Designing a minibinder for FliG

The target is the flagellar motor switch protein FliG from Spirochaeta thermophila.

Target sequence, possibly a single domain: MKARIPHERILKEARRLDPVSLHNILMRTPDAEIAIPLLFMGEAEQRFLLSVLSEEKAARIRALMGRLQRVKIPYEMYSEVVKNLLIRLQGGRPPDVGTYYRPGIPRG

Starting binder: PPPPSAAMLKKFSRRTLRRFARRLIRAINAVDRAADGDGAAEVAEEAASEGEDEDSKTFNQWLAEFLSQFLEEIEEEKKKKKHHHH

Backbone model:
Amino acid sequence: MKARIPHERILKEARRLDPVSLHNILMRTPDAEIAIPLLFMGEAEQRFLLSVLSEEKAARIRALMGRLQRVKIPYEMYSEVVKNLLIRLQGGRPPDVGTYYRPGIPRG
Amino acid sequence: PPPPSAAMLKKFSRRTLRRFARRLIRAINAVDRAADGDGAAEVAEEAASEGEDEDSKTFNQWLAEFLSQFLEEIEEEKKKKKHHHH
Repeated sequence: MKARIPHERILKEARRLDPVSLHNILMRTPDAEIAIPLLFMGEAEQRFLLSVLSEEKAARIRALMGRLQRVKIPYEMYSEVVKNLLIRLQGGRPPDVGTYYRPGIPRG
Repeated sequence: PPPPSAAMLKKFSRRTLRRFARRLIRAINAVDRAADGDGAAEVAEEAASEGEDEDSKTFNQWLAEFLSQFLEEIEEEKKKKKHHHH
């Protein structure tokens, strides 16, 4: 049965990837793009994804999650953040959101 | 001061919502990075004023309120890390 909840799809994709690929993808992902989906996961799932990261990034995301728990994120924003993260896990890079990892394309 | 309702957000196209989500991610990340210094409030103000088209005005208002609440969490954490004489 396929996952119907957006964050469960993230877990499915993350478990499909080898640990090195998952590490590389998540290490180049903005902290908030990881933290927001984590707010809706269980403790075991949070620990799984955080364990893939460096200690420094995991600590930042854990602190960020604590701050974000007291503010409300509308479901539509959460859903779009989850979709952005899924794109990274499925193809490595979301090409249609601009190049916030890479500087612009060489001059045309 | 309520955030934009789910019904209001549902009126935007998926492309617009995706752009708003990217702005939210960037704003949170920028404020969080500035949290070690004293510039987090200025970063939050700049992030909330980004984009002035009609679709963005409602989102900017929500984002400003959201970032204000987020800053309060940062400031509370700073106070807890400082030694208080009580």

The structures here are modeled, so every binding effect is a prediction and none is a measurement.

Step 1. In the binder's helix 2, R14 grazes target E80, and I25 rests against target P30, E33 and V81. Could you tell me whether R14E with I25R gains or loses affinity? Prediction: It loses a great deal, so the starting design remains the parent, the best design so far. No reliable bound arrangement emerges. Arginine may suit the partly nonpolar site poorly, but either replacement could be responsible.

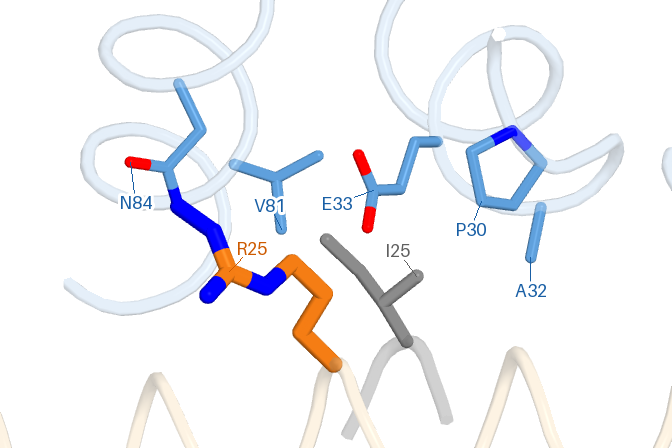
Binder I25R beside target P30, E33 and V81, with the old side chain gray, the new one orange and target residues blue. Dashes in these pictures mark polar contacts in a single prediction; a bond that most other predictions lack is treated as absent in the text.

Step 2. Binder A21 lies against target E80, while R22 brushes target N84 and V97. Is my colleague right that A21K with R22M binds more poorly than the parent? Prediction: Yes, far more poorly. The binder cannot be placed with confidence, perhaps because lysine needs more room than alanine leaves.

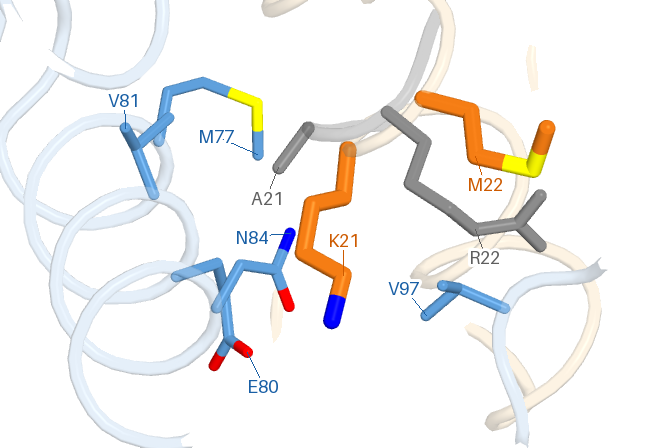
Binder A21K and R22M, overlaid on the parent's pose, near target E80, N84 and V97.

Step 3. Consider I28M with E76W. Binder I28 nestles among target A32, L64 and L68; binder E76, in helix 4, has no lasting contact. Does the pair raise, lower or preserve binding? Prediction: It lowers binding sharply. No dependable complex forms, possibly because flexible methionine fits this nonpolar patch less well than branched isoleucine.

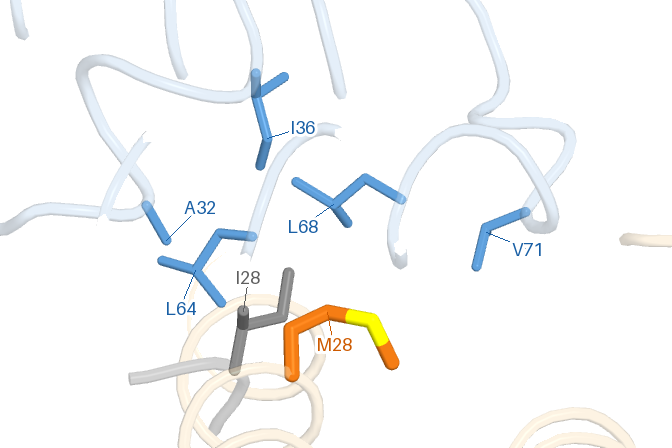
Binder I28M among target A32, L64 and L68.

Step 4. In helix 4, binder F66 touches target V71 and I73, and E77 forms a salt bridge with target R67. Any benefit from F66M with E77N? Prediction: None; they are a major liability. M66 keeps only target V71, N77 makes no steady contact, and binder D32 also loses its bridge to R67. Both reduced packing and lost charge pairing probably matter.

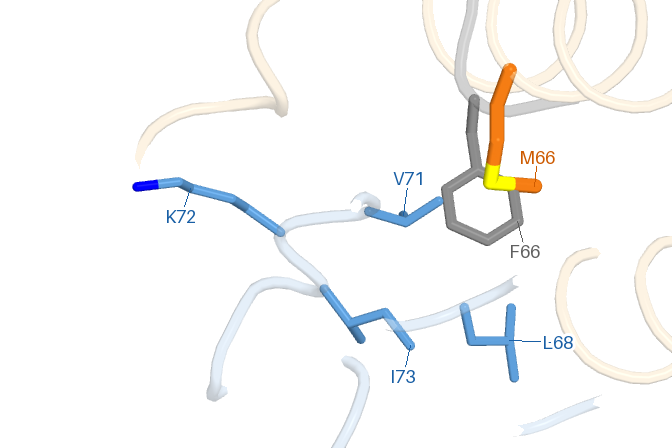
Binder F66M near target V71 and I73.

Step 5. Binder R14 skims target E80, and F66 meets target V71 and I73. Would you tell me whether R14Y with F66W gains or loses affinity? Prediction: It gains greatly and becomes the parent. Y14 still only skims E80, whereas W66 lies against target L68 and V71 and hydrogen-bonds to the K72 backbone. Tryptophan's larger ring and NH donor plausibly help, though neither replacement is tested alone.

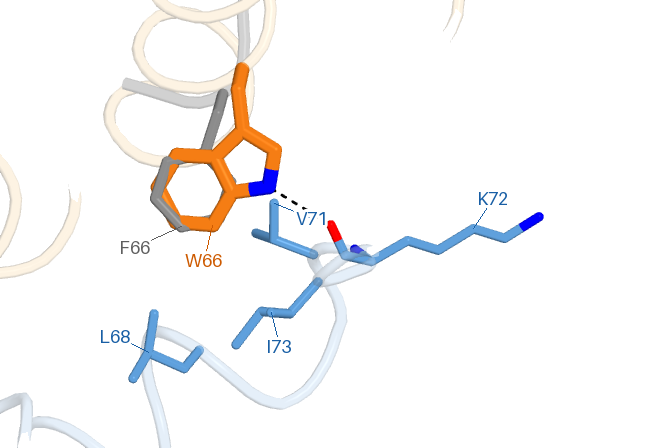
Binder F66W beside target L68, V71 and K72.

Step 6. Binder Y14 grazes target E80, and A21 sits against target M77 and E80. Does Y14R with A21R weaken binding, as my colleague thinks? Prediction: Yes, severely. R21 bridges to target E33 and touches E80, V81 and N84, but leaves M77; R14 approaches the target's like-charged K83. Binder I25 loses target V81, suggesting that the long R21 disturbs nearby packing.

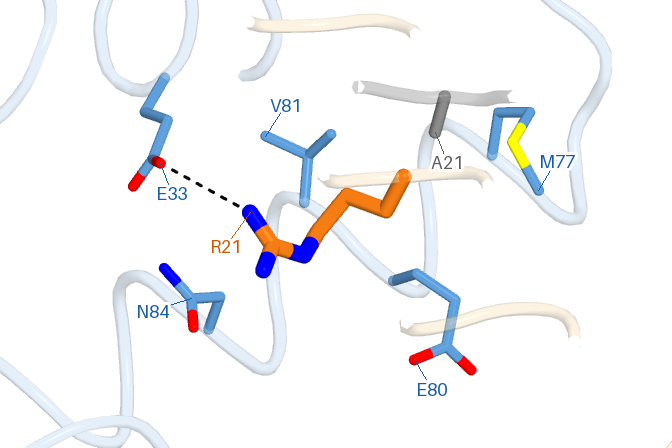
Binder A21R among target E33, M77, E80 and V81.

Step 7. Consider A21R with F70L. Binder A21 contacts target M77 and E80, while F70 covers target L64, R67 and L68. Is binding raised, lowered or preserved? Prediction: Greatly lowered. No convincing pose appears. Crowding at position 21 and the missing ring at 70 are both plausible causes.

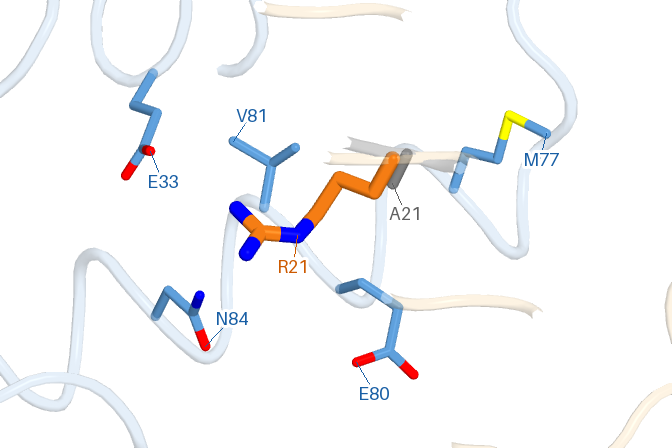
Binder A21R near target M77, E80 and N84.

Step 8. Binder Y14 scarcely reaches target E80, and L24, also in helix 2, touches target M77. Any benefit from Y14R with L24F? Prediction: Yes, a benefit, and this becomes the parent, retaining W66. F24 spans target I36, I73 and M77, while R14 sits near the target's positive K83. The ring's wider nonpolar contact seems the likelier explanation.

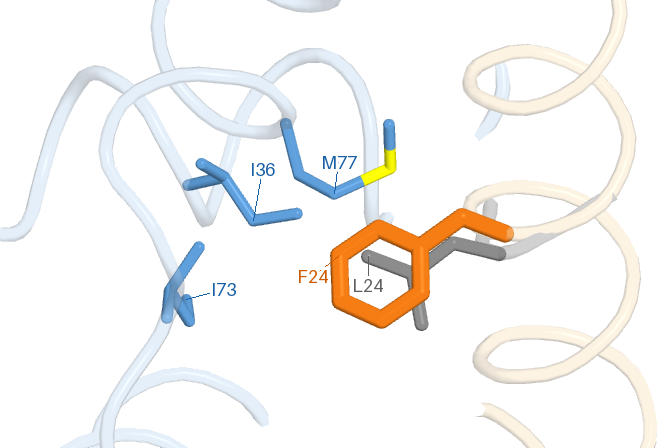
Binder L24F beside target I36, I73 and M77.

Step 9. Binder P3, in a loop, touches target K72; D32, in helix 2, touches target L64 and bridges to R67. May I ask whether P3Y with D32E gains or loses affinity? Prediction: It loses affinity. E32 keeps the bridge, but Y3 finds no steady partner. Binder F24 and I28 lose target I73 and L68 respectively, so looser packing may be the cost.

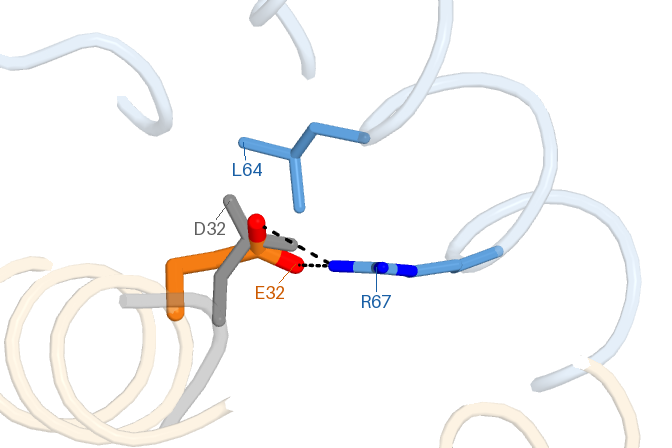
Binder D32E beside target L64 and R67.

Step 10. Binder A21 meets target M77 and E80, and F24 meets target I36, I73 and M77. My colleague expects weaker binding from A21N with F24V; do you agree? Prediction: Yes, much weaker. N21 keeps alanine's partners, but V24 reaches only M77. Valine is probably too small to span the patch, although N21 may contribute.

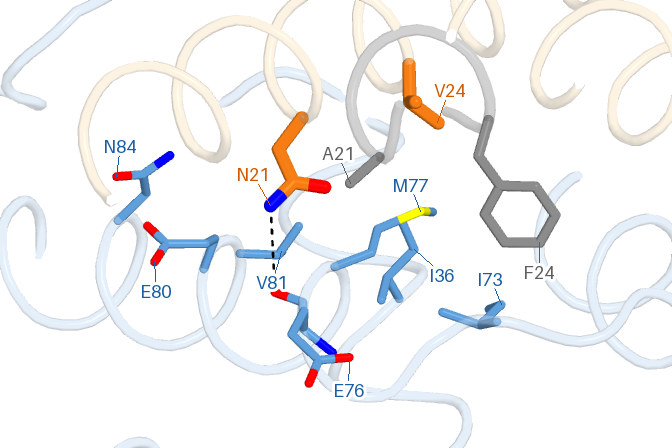
Binder A21N and F24V near target I36, I73, M77 and E80.

Step 11. Consider F24Y with E73R. Binder F24 occupies the target's I36, I73 and M77 patch, and binder E73 leans on target R70 and V71. Does binding rise, fall or hold? Prediction: It falls steeply. The binder's placement becomes uncertain. Burying a hydroxyl could be costly, as could putting arginine beside target R70.

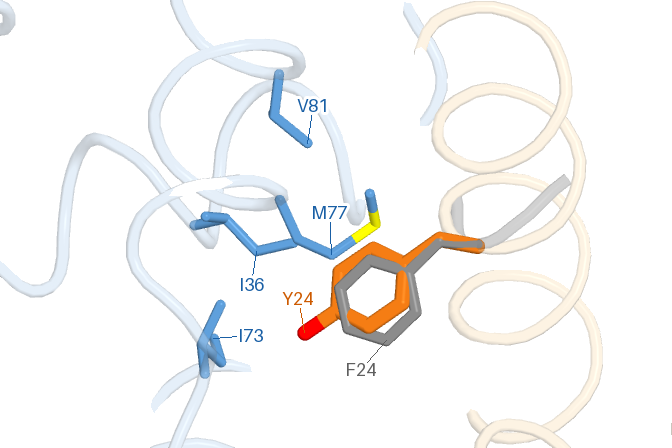
Binder F24Y, overlaid on the parent's pose, near target I36, I73 and M77.

Step 12. Binder F24 covers that same patch, while D32 touches target L64 and pairs with R67. Any benefit from F24I with D32I? Prediction: None; the harm is large. No trustworthy complex is found. Isoleucine supplies neither an aromatic ring nor a negative charge, and either absence may matter.

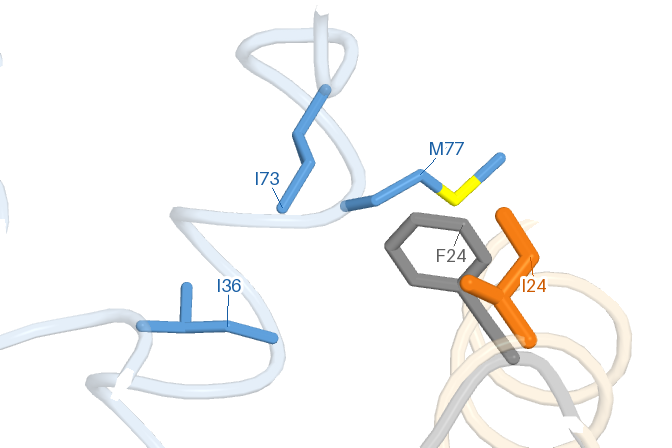
Binder F24I beside target I36, I73 and M77.

Step 13. In helix 2, binder N29 hydrogen-bonds to the target's A32 backbone, and D32 bridges to target R67. Could you say whether N29D with D32Q gains or loses affinity? Prediction: It loses affinity. D29 bonds to the backbone of target D31 and A32, close to D31's negative charge. Q32 hydrogen-bonds to target R67 and the R60 backbone. Losing the charge at 32 may be the cause, even though binder D36 now bridges to R67.

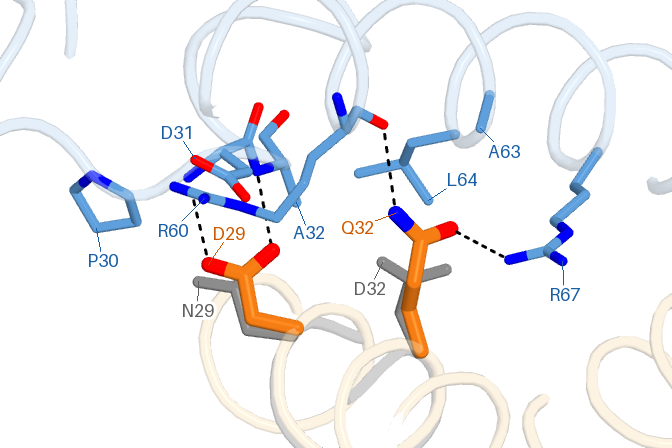
Binder N29D and D32Q near target D31, A32, R60 and R67.

Step 14. Binder F20 brushes target M77, and N29 bonds to the target's A32 backbone. Is F20L with N29D the weaker binder, as my colleague suspects? Prediction: No, binding is comparable, and the parent stays. L20 remains marginal, while D29 adds contact with target P30 and D31. This tolerance points toward D32Q as the trouble in step 13.

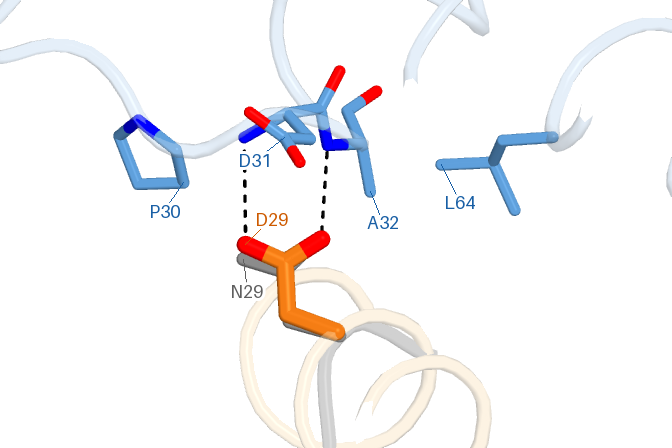
Binder N29D beside target P30, D31 and A32.

Step 15. Consider R18N with Q69T. Binder R18, in helix 2, skims target E80 and N84; Q69, in helix 4, skims target V71. Is binding raised, lowered or preserved? Prediction: Roughly preserved, leaving the parent unchanged. N18 hydrogen-bonds to E80 and N84, and T69 stays peripheral. The new bonds may merely replace bonds to water.

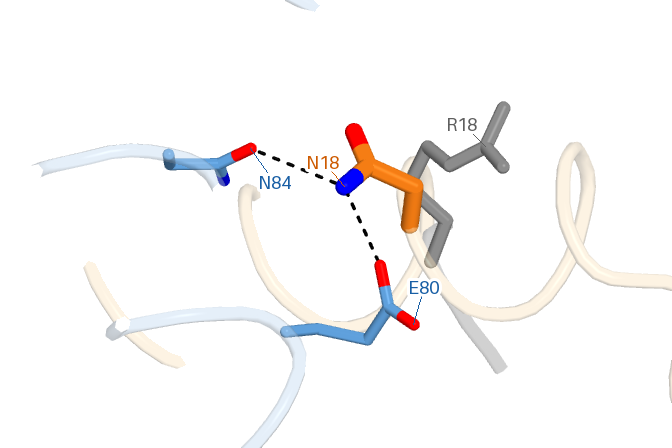
Binder R18N near target E80 and N84.

Step 16. Binder N29 bonds to the target's A32 backbone, and E73 rests on target R70 and V71. Any benefit from N29D with E73S? Prediction: No real benefit or harm, and neither is kept. D29 again engages target P30, D31 and A32. S73 retains target R70 and bonds to the R67 backbone, perhaps offsetting the lost V71 contact.

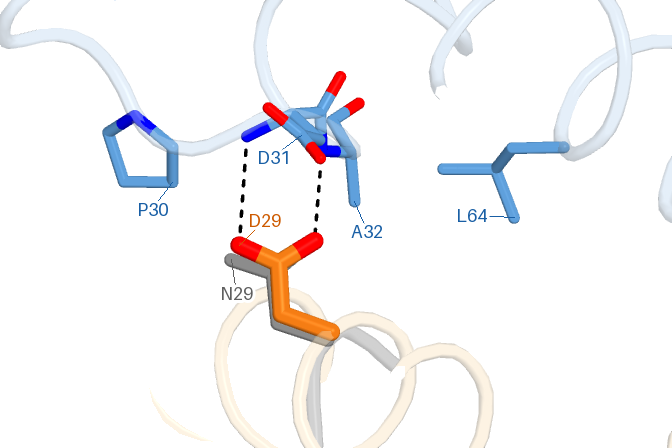
Binder N29D with target P30, D31, A32 and L64.

Step 17. Binder L17, in helix 2, touches target E76 and E80; F59, in helix 4, touches target M77. Please, does L17V with F59E gain or lose affinity? Prediction: It loses heavily. V17 keeps only E80, E59 has no stable contact, and binder L9 and F24 lose target M77 and I36 respectively. Thinner nonpolar cover around M77 is a likely reason.

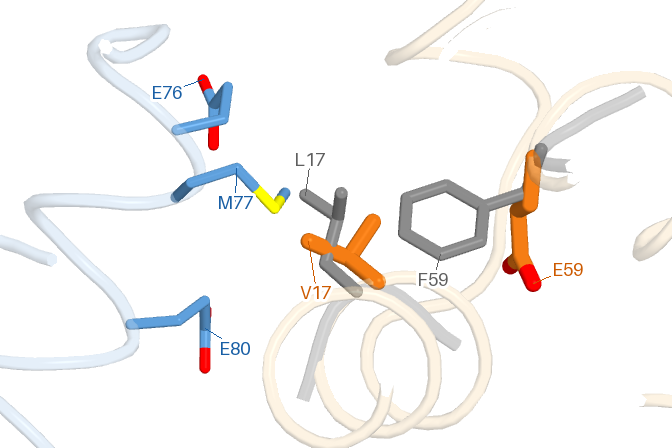
Binder L17V and F59E near target E76, M77 and E80.

The best design comes from step 8 and is predicted to bind far better than the start. It carries L24F and F66W, with position 14 back to arginine.

Final binder: PPPPSAAMLKKFSRRTLRRFARRFIRAINAVDRAADGDGAAEVAEEAASEGEDEDSKTFNQWLAEWLSQFLEEIEEEKKKKKHHHH

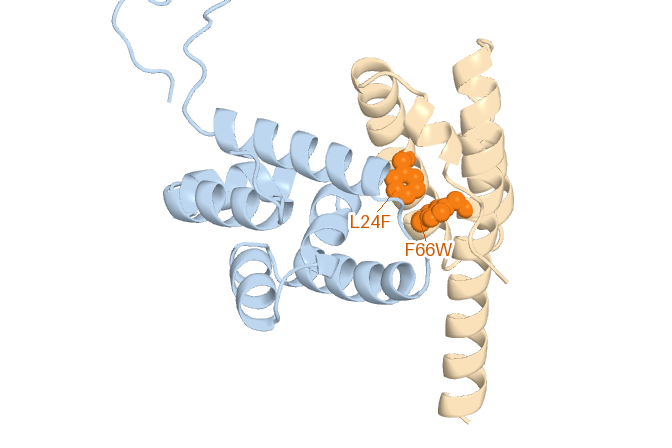
The final complex, with the target pale blue, the binder pale orange and the side chains from L24F and F66W as orange spheres.

What does this target want from a binder? The predictions favor broad nonpolar contact from helices 2 and 4. Binder F24 spans target I36, I73 and M77, while W66 combines packing with a bond to the target's K72 backbone. Around them, the favored design keeps hydrophobic L17, I25, I28, F59 and F70, a small alanine at 21, and acidic D32 and E77 facing target R67.

Because replacements come in pairs, individual effects remain inferences. Still, the predictions argue against enlarging binder position 21, putting valine, isoleucine or tyrosine at 24, removing the rings at 59, 66 or 70, or neutralizing the acids at 32 and 77. Binder positions 18, 20, 29 and 69 tolerate the replacements tried, as 73 does serine, but extra hydrogen bonds there bring no predicted gain.